Researcher: The target is a DUF5606 domain-containing protein from Sediminibacterium.

Target sequence: MEYNKLISVTGMSGLFEMVSSKNDGAIVKSLEDNSTKFVSSRVHNFSHLESIEVYTIRENVNLADVFKAMEASTEALPAEKDPAATKAYFQKVFPDMDFDRVYASDMKKMVKWFRILKANNVKIELTEAPEEAE

Starting minibinder: QSRDEPGNIDLGFVDDEEVSKEELRRRIRDLEFVLRYGRIRRRISKKGRIWIVVSFPGSPRKHRPRSPAVNSPEDARRMIRREIRRLRRRLRQ

Predicted structure:
Amino acid sequence: MEYNKLISVTGMSGLFEMVSSKNDGAIVKSLEDNSTKFVSSRVHNFSHLESIEVYTIRENVNLADVFKAMEASTEALPAEKDPAATKAYFQKVFPDMDFDRVYASDMKKMVKWFRILKANNVKIELTEAPEEAE
Amino acid sequence: QSRDEPGNIDLGFVDDEEVSKEELRRRIRDLEFVLRYGRIRRRISKKGRIWIVVSFPGSPRKHRPRSPAVNSPEDARRMIRREIRRLRRRLRQ
């Protein structure tokens, strides 16, 4: 499965592949348990994973760049439910991250999503750079 | 760079019941800041994908959220308002 087909859904944990888009929602497949379900767009917002950006002390970077730094690192992934361990992990792996603007729950989510991506053998690559869209 | 600039405005990060009420309040404030001060534009990529670009006066940073259901700045504002309502409901729980 391709990185550019992955989405996050507000109020739902984990990552999903969009199976089909409907006027009033989408049918999605969970990367965690392969279950499918209809998700109403009246209740949920969807975000394309490849569009997500992370604050740094300089310009924002794409989340894919953070994941690639995590892939290249020899640091052991922390338990995502431990905020201190998660912050310390990113301080070593991606020190330019803006820890004042990136929420603790964002860092927890990045660790959880990275585990899901590796468990599904997803190749982390962007099909299109956001700045080229301008 | 303004310190009032919102944190991550991509809505996919917030879904955890373990998120503190303080963080929920900060996220609501950040989203309200986008609605009030954000310059929201639509762009079409070389591959025909629709991107929403959010910028703030005096800041070099741009935010490029993309959603399957968002094709215009008004769609983006509706999405943000929905998220604010969702987060406010969690604060009251």

Modeller: All structures and binding calls here are predicted, not measured.

Researcher: With the starting binder as the reference, should E5F, D15E and H63F be considered a gain-of-binding variant?

Modeller: No, predicted binding is neutral, so the reference stays. Binder positions 5 and 15 lose salt bridges to target Arg101 and Lys109. Phe63 rests against target Tyr55 without histidine's hydrogen bond. New contacts elsewhere may compensate.

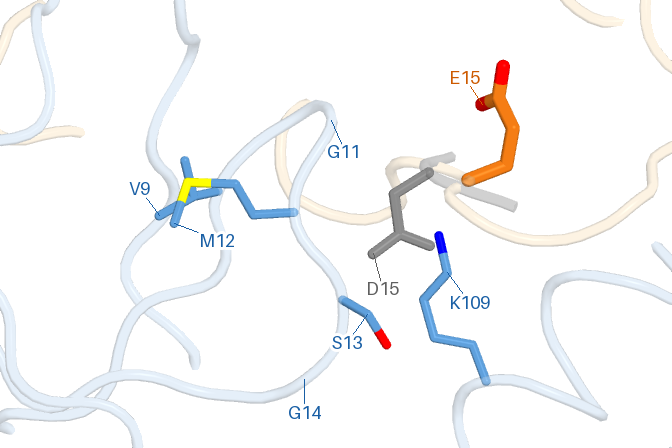
D15E near target Gly11 and Lys109, with the old side chain gray, the new one orange and target residues blue. Dashes in these pictures mark polar contacts in a single prediction; some don't hold up in repeat predictions, and the text doesn't count them.

Researcher: What's the binding verdict on F13K, K47S and R82D?

Modeller: Unfavorable: much weaker predicted binding. The binder's loop residue Phe13 nestles among target Ile52, Met110 and Trp113, a hydrophobic patch that lysine abandons. Asp82 loses arginine's hydrogen bonds around target Arg42 and Asn45, while Ser47 still reaches target Glu128. Either loss could be responsible.

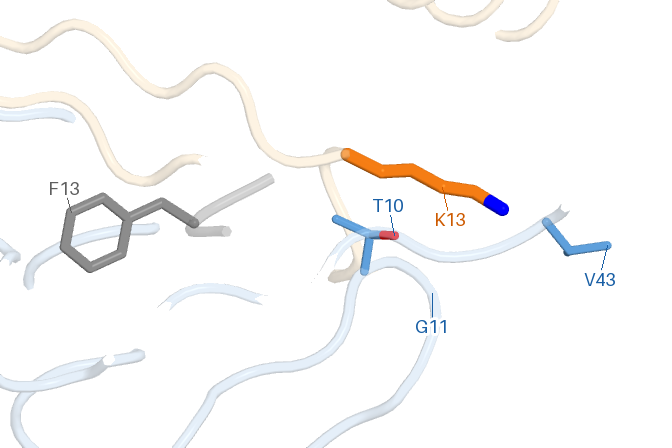
F13K near target Thr10, Gly11 and Val43, with the old binder overlaid on the new pose.

Researcher: What happens if we go with P6I, G7D and S67E?

Modeller: Predicted binding gets much weaker. Binder loop positions 6 and 7 lose backbone hydrogen bonds to target Tyr55, perhaps because proline and glycine allow a shape their replacements resist. Position 67 also loses its bond to target Phe46.

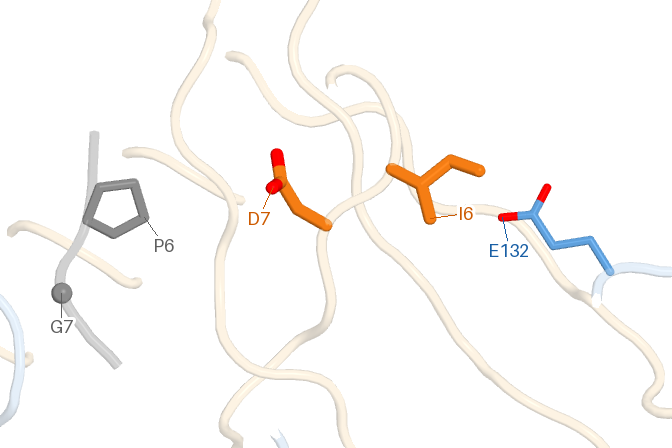
G7D and P6I with target Glu132, the old binder overlaid on the new pose.

Researcher: Is H63N expected to keep, gain or lose binding?

Modeller: Likely to lose it. Asparagine on this binder strand still hydrogen-bonds to target Tyr55 but no longer lies against it, and binder Arg66 loses its bonds to target His48. A ring may suit this spot better.

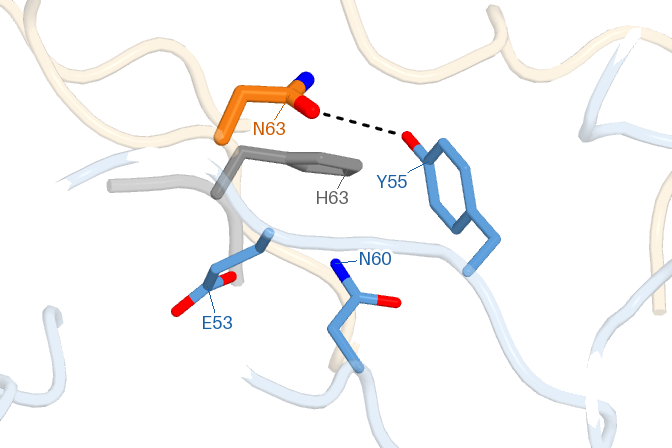
H63N beside target Glu53, Tyr55 and Asn60.

Researcher: Should I prioritize E23F?

Modeller: No, predicted binding falls sharply. Glu23, in the binder's first helix, touches target Tyr103 and hydrogen-bonds to Ser105. Phenylalanine cannot make that bond, which may be the cause, but this variant cannot be placed reliably on the target.

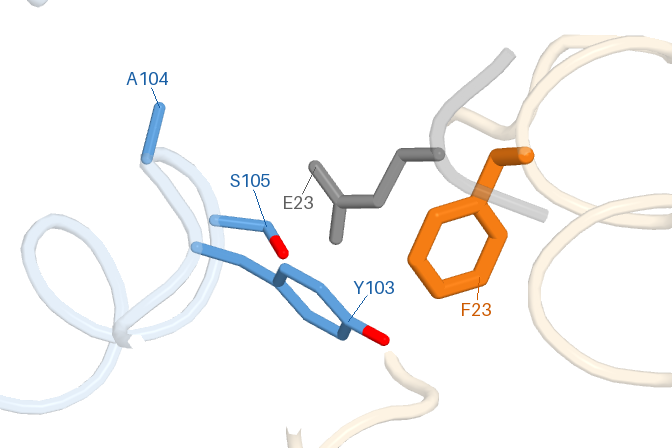
E23F with target Tyr103, Ala104 and Ser105.

Researcher: Does R27F raise, lower or preserve binding?

Modeller: It lowers predicted binding. One helical turn along, binder Phe27 keeps arginine's contact with target Tyr103 but loses the hydrogen bond to Ser105 and the salt bridge to Asp106. Nonpolar contact alone seems insufficient here.

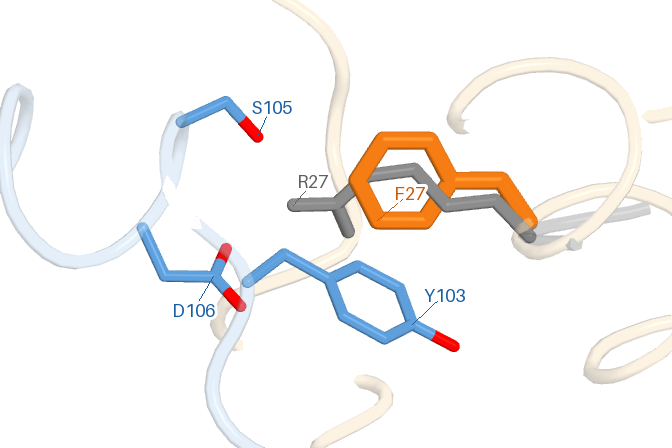
R27F beside target Tyr103, Ser105 and Asp106.

Researcher: Would R3E, E18R and K62I make a gain-of-binding variant?

Modeller: No, it is predicted to lose binding. Binder position 3 only grazes the target either way, but the other loop substitutions break salt bridges, from Glu18 to target Lys108 and from Lys62 to target Glu134. Lost charge pairing is a plausible cause.

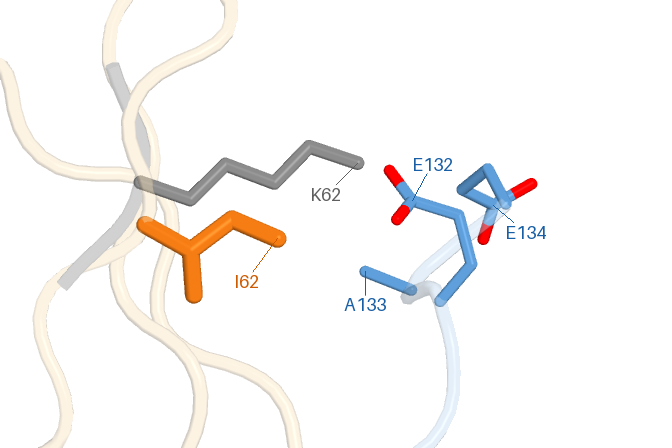
K62I near target Glu132, Ala133 and Glu134.

Researcher: What's the verdict on E18I, R49K and H63N?

Modeller: Unfavorable: weaker predicted binding. Binder Ile18 cannot pair with target Lys108. Lys49 keeps the salt bridge to target Glu50 but not arginine's bonds to Glu128 and Thr127. Asn63 does lie against target Tyr55 here, so lost packing may not fully explain its earlier result.

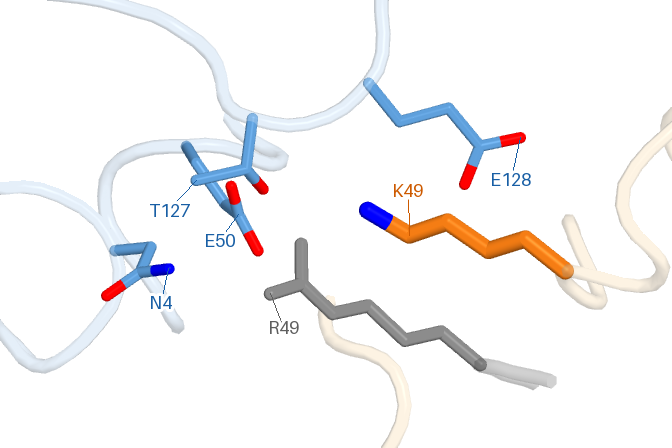
R49K among target Glu50, Thr127 and Glu128.

Researcher: What happens with K46Y?

Modeller: Modelled binding gets weaker. The binder's loop residue Lys46 has no stable partner, and tyrosine merely brushes target Glu131. Removing positive charge near this acidic tail may matter, but the contacts give no clear explanation.

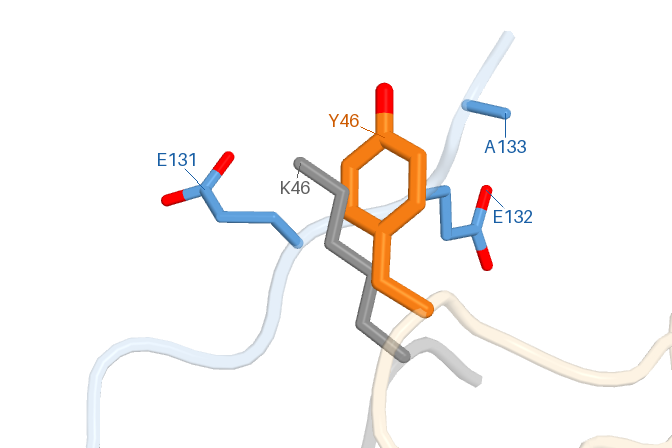
K46Y near target Glu131, Glu132 and Ala133, with the old binder overlaid on the new pose.

Researcher: Would D15T, R49F and R61K keep, gain or lose binding?

Modeller: Likely to keep it, so the reference stands. Binder Thr15 loses the salt bridge to target Lys109, though binder Glu17 picks one up. Phe49 gives up target Glu50, Thr127 and Glu128, suggesting Arg49 is dispensable here. Lys61 preserves arginine's contact with target Tyr55 and bond to Thr56.

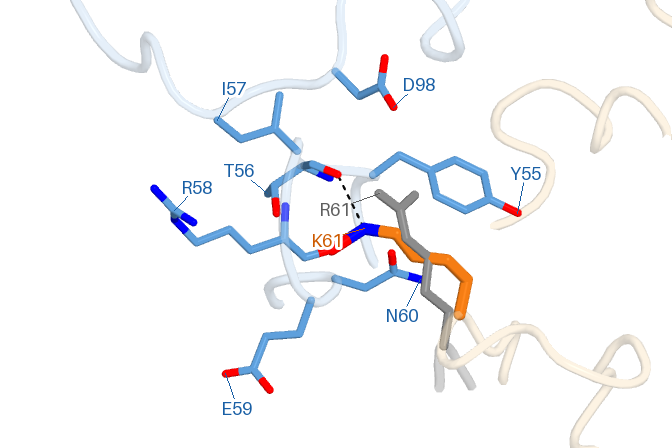
R61K beside target Tyr55, Thr56 and Arg58.

Researcher: Should I prioritize E5Q, R27E and K62L?

Modeller: No, predicted binding falls steeply, and the binder's placement becomes uncertain. The original residues form salt bridges with target Arg101, Asp106 and Glu134, respectively. Binder Glu27 could also repel target Asp106, though its share is unknown.

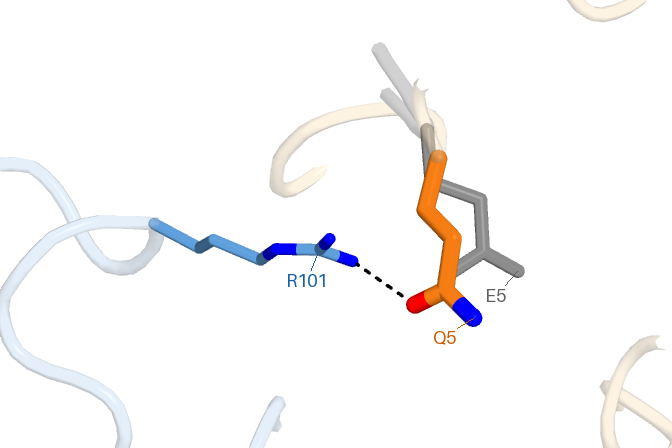
E5Q with target Arg101.

Researcher: Does S67P raise, lower or preserve binding?

Modeller: It lowers it in the prediction. Binder Ser67 hydrogen-bonds to the backbone of target Phe46, which proline cannot do. Neighboring Arg66 also lets go of target His48, suggesting that proline distorts the loop.

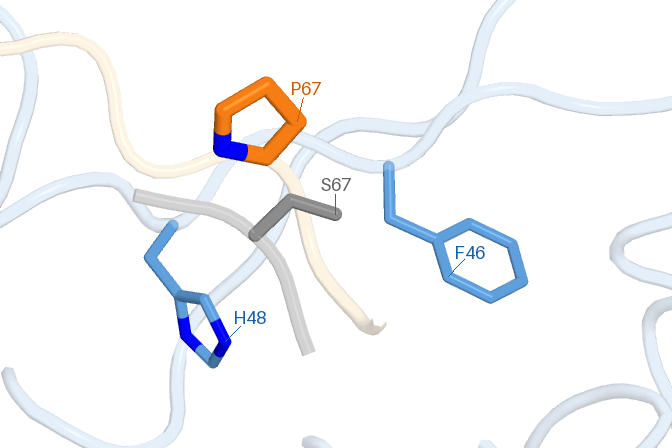
S67P beside target Phe46 and His48.

Researcher: Should L11E count as a gain-of-binding variant?

Modeller: No, it shows a large predicted loss. Binder Leu11 leans against target Asn45, whereas glutamate finds no lasting partner. A charge here may also unsettle the loop carrying binder Phe13.

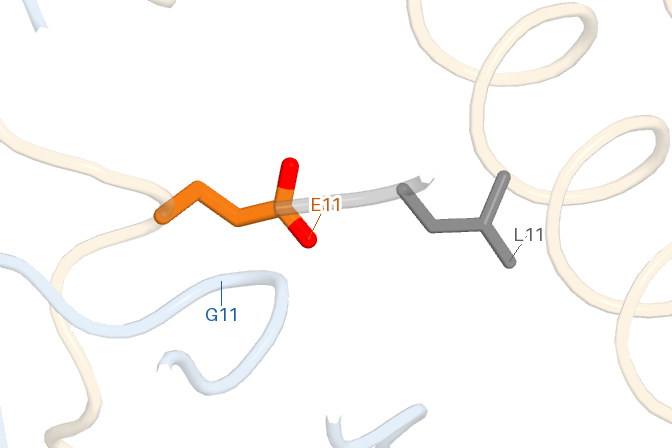
L11E near target Gly11, with the old binder overlaid on the new pose.

Researcher: What's the verdict on A69F?

Modeller: Favorable: stronger predicted binding. The binder's loop residue Ala69 makes no sustained contact, while phenylalanine reaches target Gly25, Ala26, Ser41 and Phe46. The ring probably buries surface that alanine leaves uncovered. This variant becomes the reference.

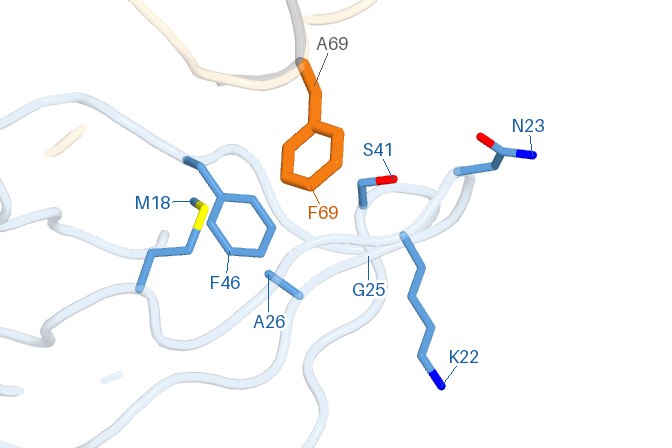
A69F among target Gly25, Ala26, Ser41 and Phe46.

Researcher: What happens if we add H63F, R64Y and P65Y?

Modeller: Predicted binding improves, and all three join the reference. On this binder strand, Phe63 stays against target Tyr55. Tyr64 loses the salt bridge to target Glu53 but keeps its backbone bond there and its contact with Glu53 and Pro130. Tyr65 hydrogen-bonds to target Phe46 and Ser47, whereas proline only skims Ser51. Those new bonds may help, but no substitution is isolated.

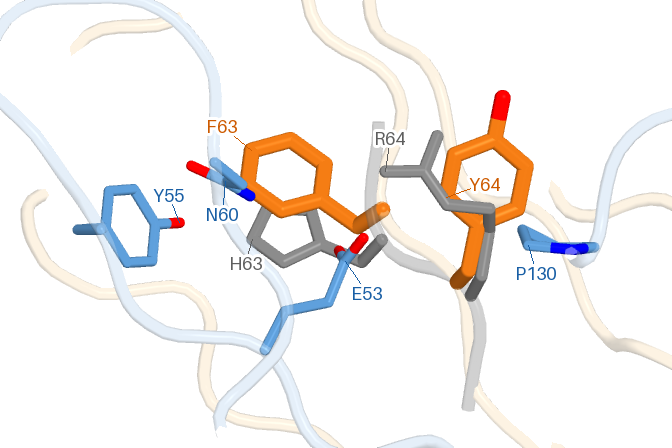
R64Y and H63F beside target Glu53, Tyr55 and Pro130.

Researcher: Are R27N, R61A and R66K expected to keep, gain or lose binding?

Modeller: Likely to lose a great deal. Binder Asn27 no longer bonds to target Ser105 or Asp106, and Ala61 forfeits the target loop from Tyr55 to Asn60. Lys66 retains most of arginine's contacts, including target Glu50, so the shortened side chains are likelier causes.

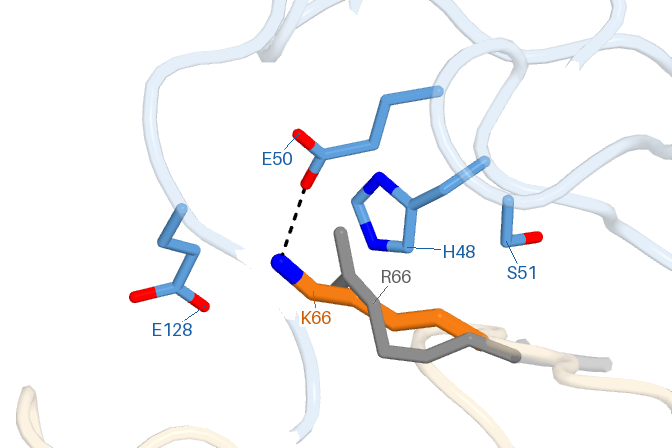
R66K among target His48, Glu50 and Ser51.

Researcher: Should I prioritize I9L?

Modeller: No particular reason; predicted binding is about the same, and the reference stays. Binder Ile9 only grazes target Tyr55, so the similarly hydrophobic leucine probably gives up little by drifting away.

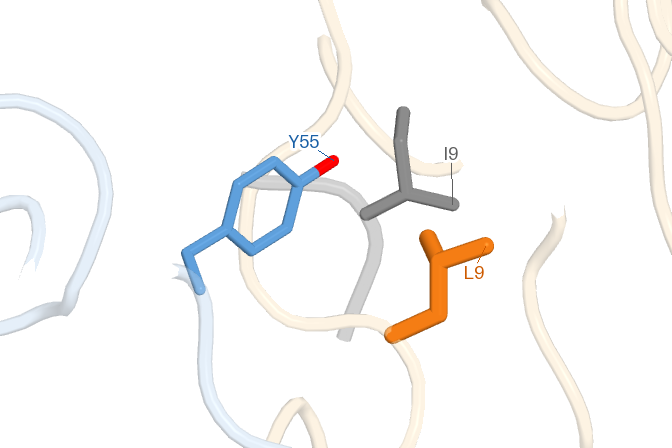
I9L near target Tyr55.

Researcher: Do D30W, R43A and Y64I raise, lower or preserve binding?

Modeller: Together they lower predicted binding. In the binder's first helix, Trp30 loses aspartate's hydrogen bond to target Tyr103. Ile64 still touches target Glu53 and Pro130 but lacks the backbone bond to Glu53. Position 43 is marginal either way, so the lost bonds may matter more.

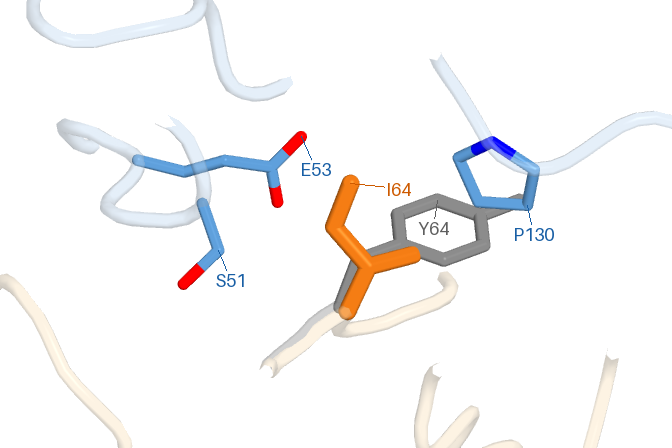
Y64I beside target Ser51, Glu53 and Pro130.

Researcher: Would R27F, D30W and R61W be a gain-of-binding variant?

Modeller: No, the predicted loss is large. Binder positions 27 and 30 give up their polar bonds to target Tyr103, Ser105 and Asp106. Trp61 meets target Arg58 and Glu59 without arginine's hydrogen bonds. Aromatic bulk seems a poor replacement for these interactions.

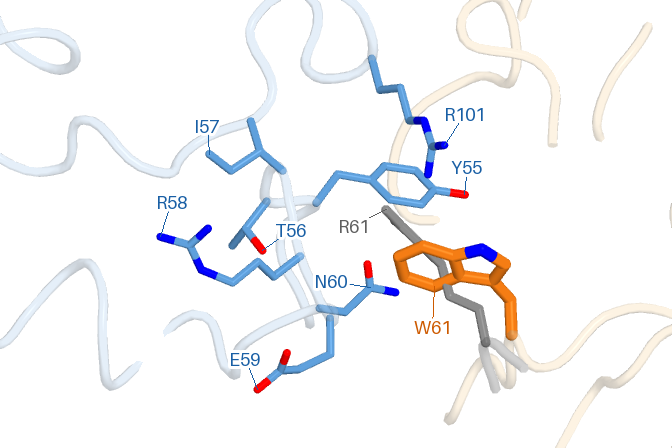
R61W near target Tyr55, Arg58 and Glu59.

Researcher: Which design is best overall?

Modeller: The one carrying H63F, R64Y, P65Y and A69F, which is predicted to bind far better than the start, with a confidently modelled interface.

Final sequence: QSRDEPGNIDLGFVDDEEVSKEELRRRIRDLEFVLRYGRIRRRISKKGRIWIVVSFPGSPRKFYYRSPFVNSPEDARRMIRREIRRLRRRLRQ

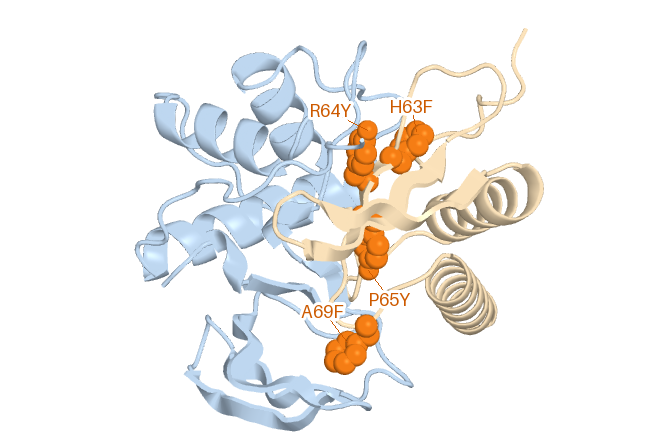
The final complex, with the target pale blue, the binder pale orange and substituted side chains as orange spheres.

Researcher: What does this target want from a binder?

Modeller: The predictions favor hydrophobic anchors at binder Phe13, against target Ile52, Met110 and Trp113, and at Phe69, against target Gly25, Ala26 and Phe46. They favor keeping Leu11 and, as a group, aromatics at binder positions 63 to 65, along target Tyr55, Glu53 and Ser47.

Around target Tyr103, Ser105 and Asp106, they favor polar partners: binder Glu23, Arg27 and probably Asp30. Binder position 61 appears to suit arginine or lysine, and Ser67 supplies a hydrogen bond to target Phe46. Binder Arg66 and Arg82 bond to target His48 and Asn45, respectively, though neither is varied alone.

The predictions argue against charges at binder positions 11 and probably 13, phenylalanine at 23 or 27, asparagine at 63, proline at 67 and tyrosine at 46. Overall, they favor adding rings where target surface lies uncovered while preserving the polar contacts of the binder's first helix.